Mutating a nanobody against a putative pterin-4-alpha-carbinolamine dehydratase

Target, putative pterin-4-alpha-carbinolamine dehydratase: MSHKLTGSARETALAGLPGWTDVPGRNAMTKSFKFADFNAAFGFMTRVALAAEKANHHPEWFNVYNRVEVILSTHDSGGVTDKDIALAQFMESVSGG

Starting nanobody, numbered sequentially along the chain: QVQLVESGGGLVQPGGSLRLSCVASGFDSYSHVNNWFRQAPGKEREFVAGVLVLMRKTYYADSVKGRFTVSRDDAKNTVYLQMNSLKPEDTGVYYCKRYNEDLDRFLWGQGTQVTVSS

All structures and binding effects here are model predictions, and experiments might show something different.

1. L52V is predicted to weaken binding. In the parent, the starting nanobody, L52 in CDR2 rests against the target's strand residues T30 and I71. The shorter valine keeps I71 but trades T30 for E69. Elsewhere, binder L54 loses touch with target R67, and binder D104 loses its salt bridge to target K31. Leucine's extra reach may help seat the loop on the strands.

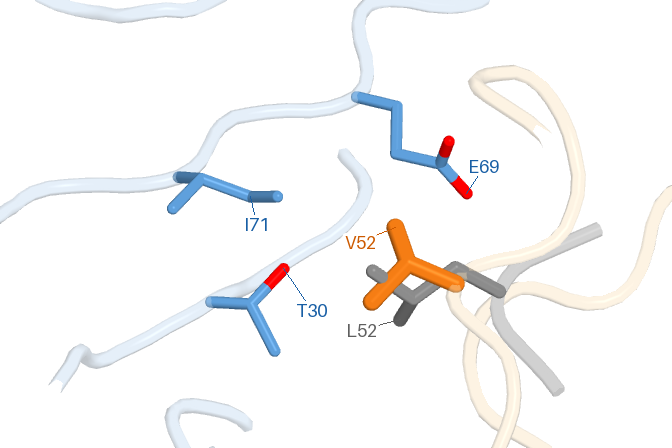
L52V beside target T30, E69 and I71, with the old side chain in gray, the new one in orange and target residues in blue. The close-ups each come from a single predicted structure, whose polar contacts are dashed; the text counts only contacts that most of the models share.

2. Y99W leaves computed binding about the same. Either aromatic ring at this CDR3 position lies against G19 in a target loop, so the larger one finds no new partner. Binder D28 no longer nestles against target R67, and the salt bridges from binder D102 and D104 to target K34 and K31 disappear, with little net effect. The parent stays as it is.

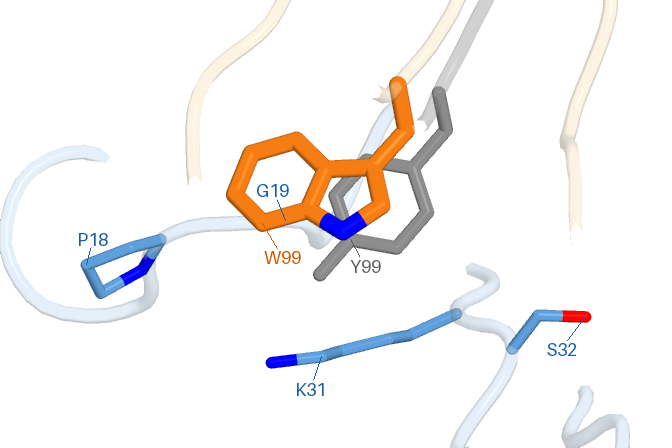
Y99W with target P18, G19, K31 and S32.

3. L54H is expected to hurt binding greatly. The parent's L54, in CDR2, sits against target F62, V64, R67 and E69, and makes a backbone hydrogen bond to E69. With histidine, the nanobody cannot be placed reliably on the target. A flat, polar ring is probably a poor substitute for leucine beside the nonpolar F62 and V64.

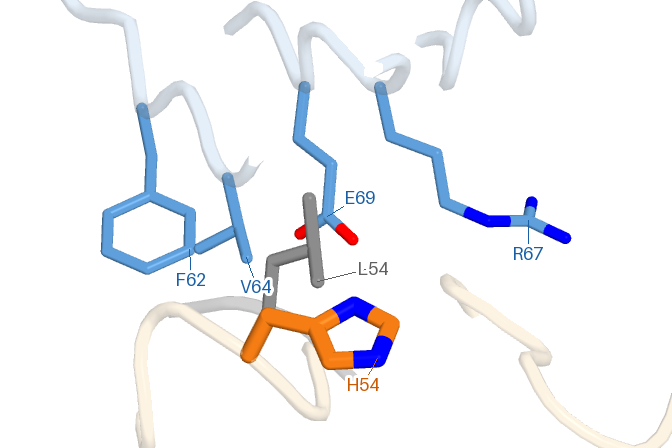
L54H with target F62, V64, R67 and E69.

4. With S31T and M55F together, computed binding goes down. Binder S31, in CDR1, only grazes target R67 in the parent. M55, in CDR2, is far more involved, contacting target W61, F62, E69, V70 and I71 and forming a backbone hydrogen bond to E69. The candidate has no dependable binding mode. A rigid ring might not fit where flexible methionine does, but the two mutations cannot be judged separately.

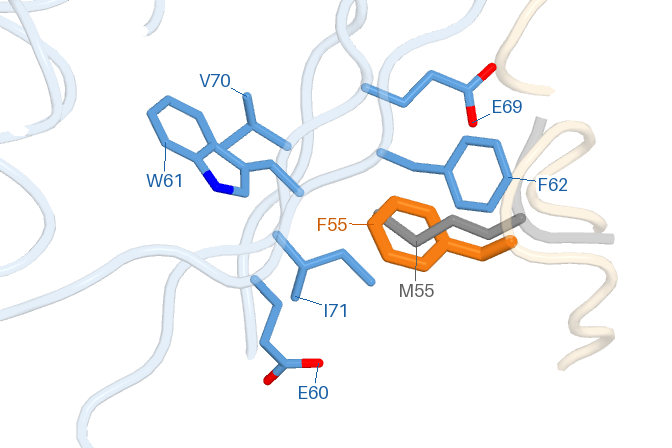
M55F with target E60, W61, F62, E69, V70 and I71.

5. Y59K is predicted to weaken binding sharply. Binder Y59, in CDR2, lies against P24 in a target loop, and with lysine the arrangement of the complex becomes uncertain. Aromatic rings pair well with proline, so exchanging that broad face for a flexible, charged chain plausibly removes a useful support.

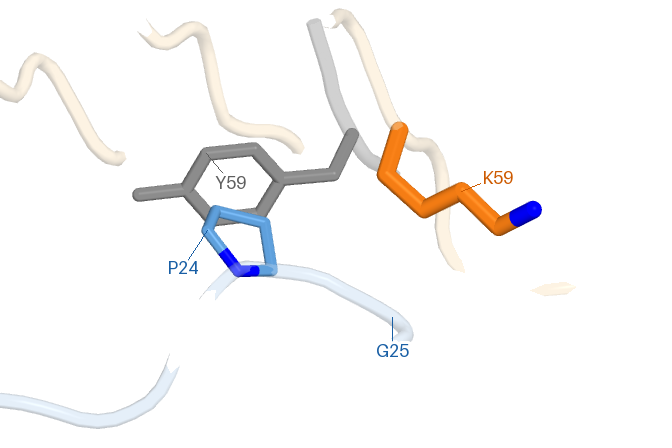
Y59K with target P24 and G25.

6. The S31Y candidate is predicted to bind more weakly. The parent's serine just brushes target R67, and tyrosine finds no lasting contact despite its size. The backbone hydrogen bond from binder V53 to target E69 is lost, as are the salt bridges from binder D102 and D104 to target K34 and K31. The added bulk may shift the surrounding loops while offering nothing in return.

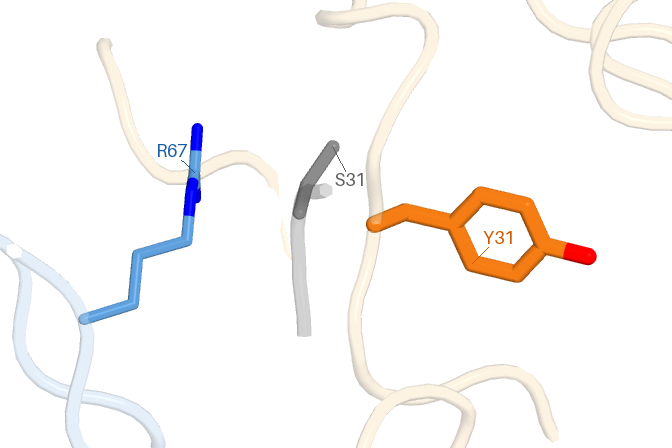
S31Y with target R67.

7. Combining M55I and F106M lowers computed binding steeply. In the parent, binder M55 lies among target W61, F62, E69, V70 and I71, while F106 in CDR3 covers target G19 and T21. No trustworthy complex emerges for the candidate. Both replacements are hydrophobic, which suggests that shape matters too: isoleucine branches close to the backbone, and methionine lacks phenylalanine's flat face. Either mutation, or both, could be responsible.

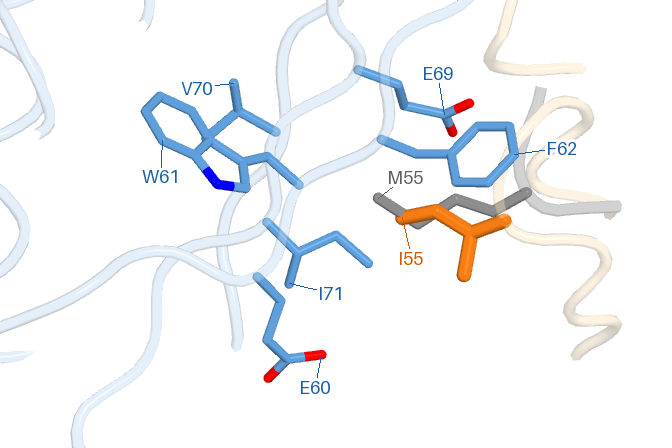
M55I with target E60, W61, F62, E69, V70 and I71.

8. S31Y paired with M55N is expected to hurt binding. Binder S31 has only marginal contact with target R67, whereas M55 occupies the largely nonpolar patch around target W61, F62, V70 and I71, a poor setting for a short, polar asparagine. S31Y alone is already unfavorable but still gives a defined complex. This candidate does not, which suggests that losing methionine further unsettles the fit.

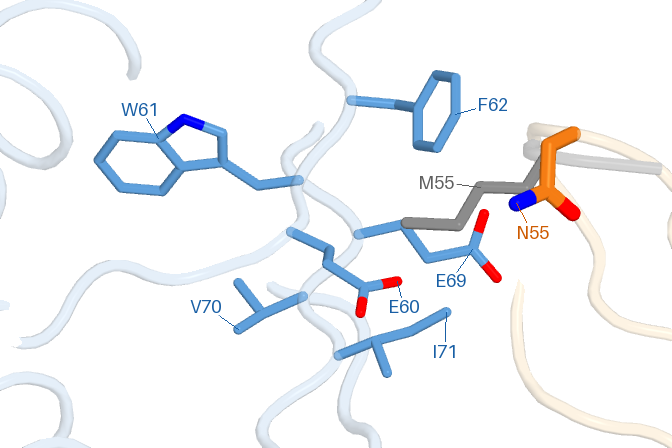
M55N with target E60, W61, F62, E69, V70 and I71.

9. V53K is predicted to strengthen binding. Binder V53, in CDR2, makes a backbone hydrogen bond to target E69, while the lysine hardly meets that residue. The gains are elsewhere: binder Y30 hydrogen-bonds to target S32, N35 meets target P24, and framework residue F47 reaches target G25. Binder D28 gives up its contact and salt bridge with target R67, and L52 leaves target T30. No salt bridge from the lysine explains the result, which may instead reflect a small repositioning of the nanobody. This candidate becomes the parent.

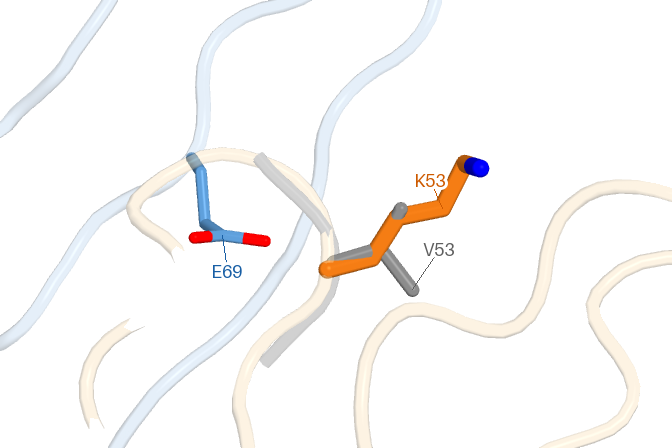
V53K with target E69.

10. With L52I and Y99P, computed binding falls a long way. Binder L52 now touches target E69 and I71, and isoleucine keeps I71 while exchanging E69 for V23. Binder Y99 only skims target G19, and proline has no persistent partner. Binder Y30 moves its hydrogen bond from target S32 to E69, and E101 gains a salt bridge to target R67, but L54 loses its contact with R67. Branching near the backbone at 52 or a proline constraining CDR3 could be the cause, and this candidate cannot distinguish them.

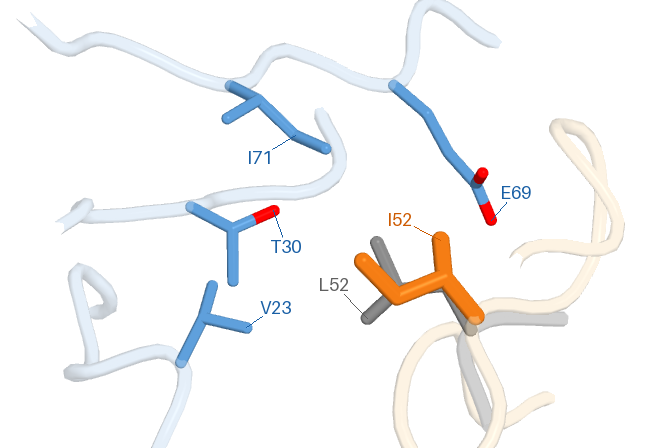
L52I with target V23, T30, E69 and I71.

11. H32P is predicted to weaken binding. The parent's H32, in CDR1, spans target K31, S32 and E69, of which proline retains only S32. Binder Y30 loses its hydrogen bond to target S32, and N35 comes away from target P24. New contacts from binder Y99 to target G19 and from E101 to target R67 do not compensate. Proline's shorter reach and restricted backbone probably suit this loop less well.

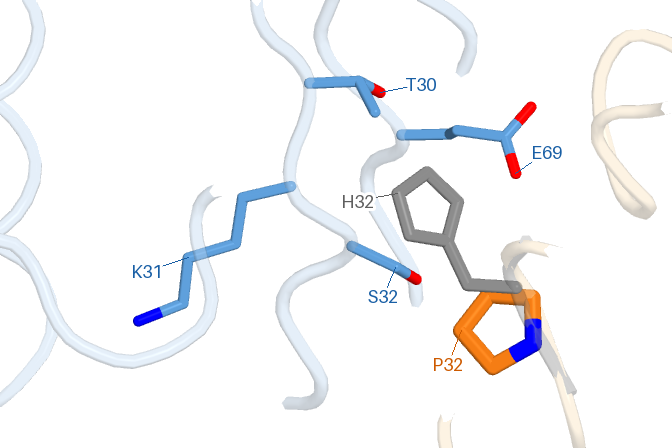
H32P with target T30, K31, S32 and E69.

12. The candidate carrying N35D and L54T is predicted to bind far more weakly. Binder N35, in CDR1, rests on target P24, and aspartate holds no steady contact. Threonine at 54 keeps target F62, V64 and E69, including the backbone hydrogen bond, but loses R67. New hydrogen bonds to target E69 come from binder T54, Y30 and H32, and binder E101 forms a salt bridge with target R67. These polar gains apparently cannot make up for the poorer fit, though neither mutation is isolated here.

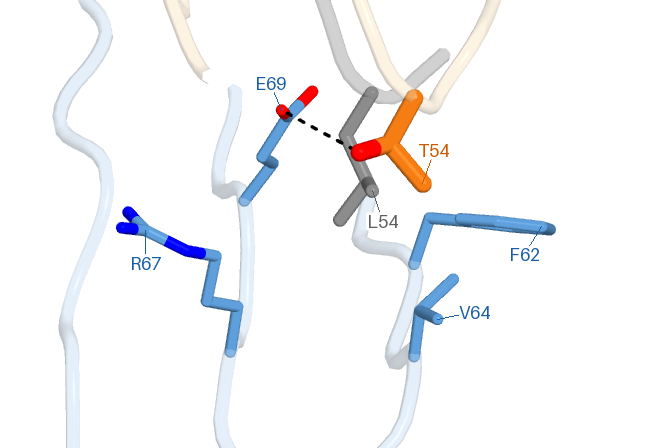
L54T with target F62, V64, R67 and E69.

13. L54R is expected to hurt binding severely. The parent's leucine lies against target F62, V64, R67 and E69, and with arginine the model settles on no convincing placement. Although E69 offers an opposite charge, the long, charged side chain would also have to fit beside nonpolar residues and the positive R67. As with histidine, the site seems to prefer leucine's shape and nonpolar character.

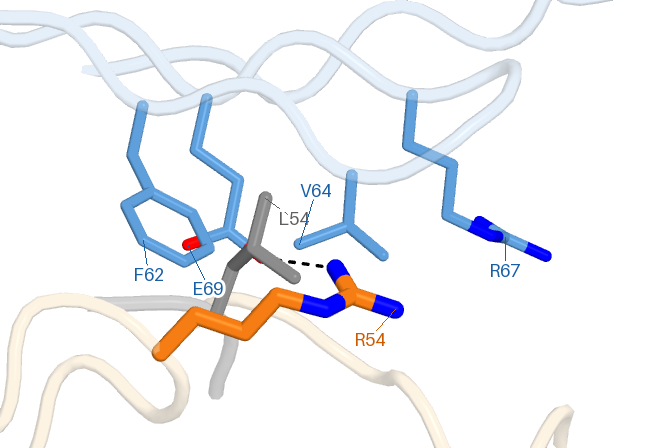
L54R with target F62, V64, R67 and E69.

14. K57R and Y99W together are predicted to strengthen binding substantially. Like the lysine it replaces in CDR2, R57 forms a salt bridge with target E60 and sits near the like-charged R26, but it also reaches I71. Binder W99 lies against target G19 and T21, where tyrosine only skimmed G19. Binder E101 gains a salt bridge to target R67, while Y30 loses its hydrogen bond to target S32 and H32 leaves target E69. Both larger side chains add contact, which may explain the gain. Y99W alone made little difference, but that was before V53K, so the credit cannot go to K57R alone. This candidate becomes the parent, keeping V53K as well.

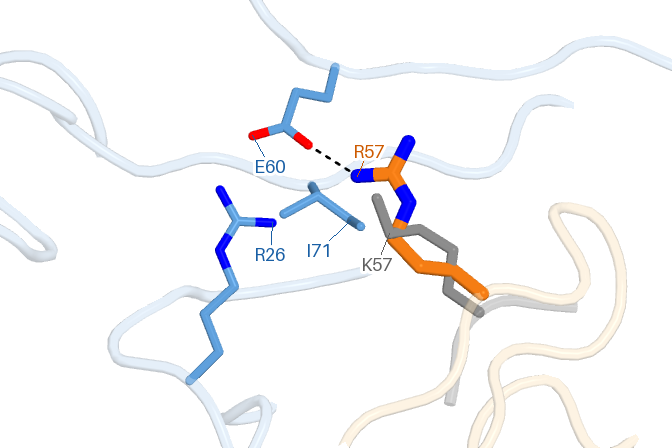
K57R with target R26, E60 and I71.

15. N35D on its own brings computed binding down. Binder N35 sits against target P24, whereas aspartate makes only glancing contact, and framework residue F37 loses P24 too. The two side chains are similar in size, so the likely difficulty is a negative charge beside the nonpolar proline ring.

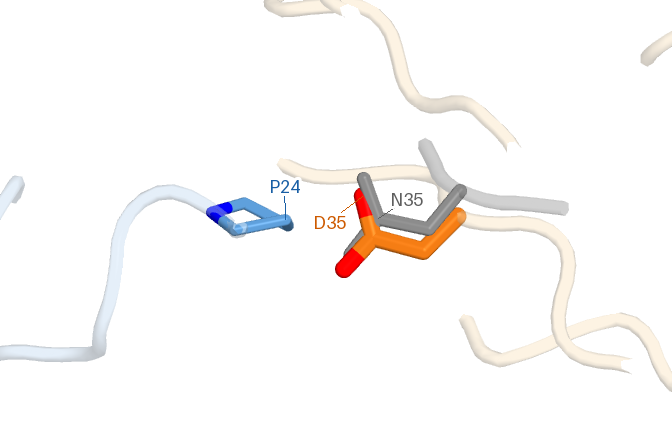
N35D with target P24.

16. N35L is predicted to weaken binding considerably. Leucine keeps asparagine's contact with target P24, but binder F37 loses P24, L54 loses target R67, and W99 loses target T21. The bulkier side chain may nudge the nanobody out of position. Together with the aspartate result, this suggests that the position needs something both compact and uncharged.

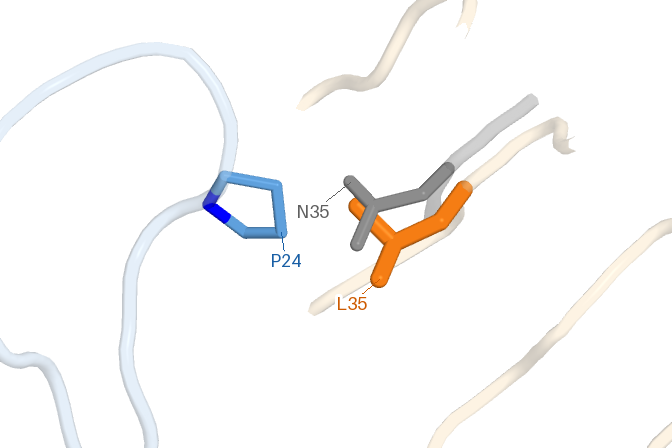
N35L with target P24.

17. L52Y combined with L54F produces a large drop in computed binding. In the parent, binder L52 touches target I71, and L54 fits against target F62, V64, R67 and E69. With both aromatics present, the binding mode is unresolved. The rings may crowd CDR2 against the target's strands, although their individual effects are unknown.

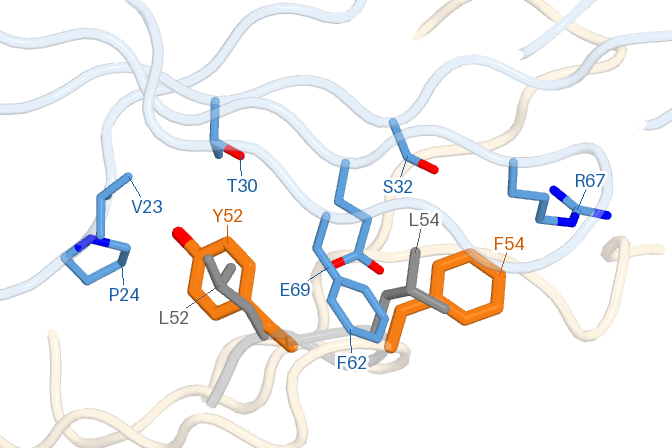
L54F and L52Y with target V23, P24, T30, S32, F62, R67 and E69.

18. The L54V candidate is predicted to bind much more weakly. Valine preserves leucine's contacts with target F62 and E69 and the backbone hydrogen bond to E69, but no longer reaches V64 or R67. Since the side chain stays nonpolar, the result suggests that leucine's length and branching matter as well as its hydrophobicity.

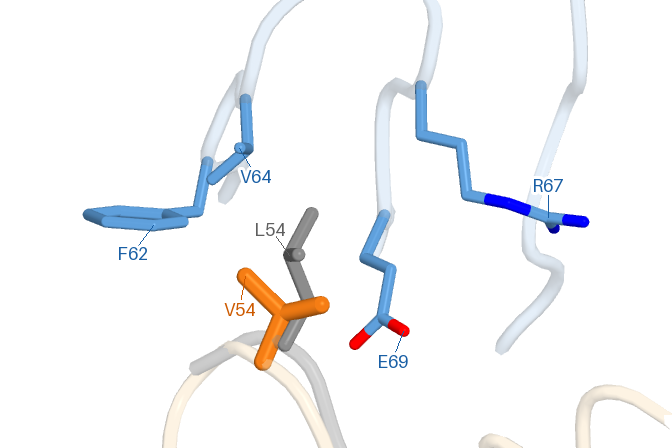
L54V with target F62, V64, R67 and E69.

The best design overall is candidate 14, which carries V53K, K57R and Y99W. It has a confidently modelled interface and is predicted to bind far more tightly than the starting nanobody.

Final nanobody: QVQLVESGGGLVQPGGSLRLSCVASGFDSYSHVNNWFRQAPGKEREFVAGVLKLMRRTYYADSVKGRFTVSRDDAKNTVYLQMNSLKPEDTGVYYCKRWNEDLDRFLWGQGTQVTVSS

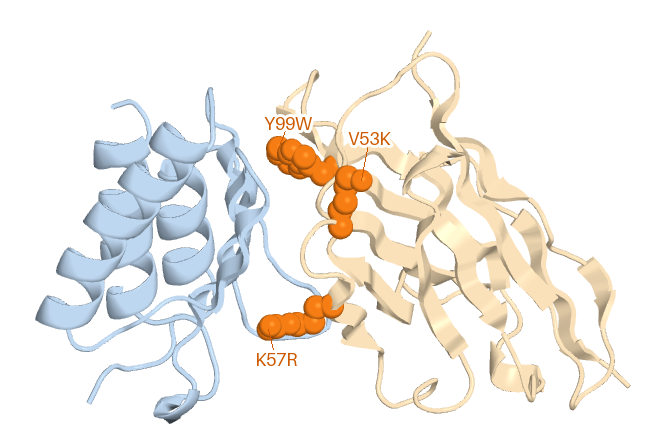
The final complex, with the target in pale blue, the binder in pale orange and the side chains that differ from the start as orange spheres.

For this target, the predictions favor a CDR2 that fits closely against the strands, with binder L54 and M55 making backbone hydrogen bonds to target E69. Position 54 prefers leucine against target F62, V64 and R67, and smaller, polar or charged replacements all fare badly. Flexible methionine appears to suit position 55, among target W61, F62, V70 and I71, although its replacements were only tried alongside other mutations. Leucine is also favored at 52, against target I71, and lysine is favored over valine at 53 despite little direct contact. Arginine at 57, meeting target E60 and I71, is favored in combination with tryptophan at 99, which covers target G19 and T21.

Around target residues V23 to R26, the predictions favor keeping the binder's aromatic F37, F47 and Y59 and the compact, neutral N35. Binder H32 against target K31 and S32, F106 against target T21, and the salt bridge from E101 to target R67 also support the modelled interface. The changes to avoid are a bulky ring at binder position 31, proline at 32, negative charge or extra bulk at 35, lysine at 59, and any of the tested substitutes for L54.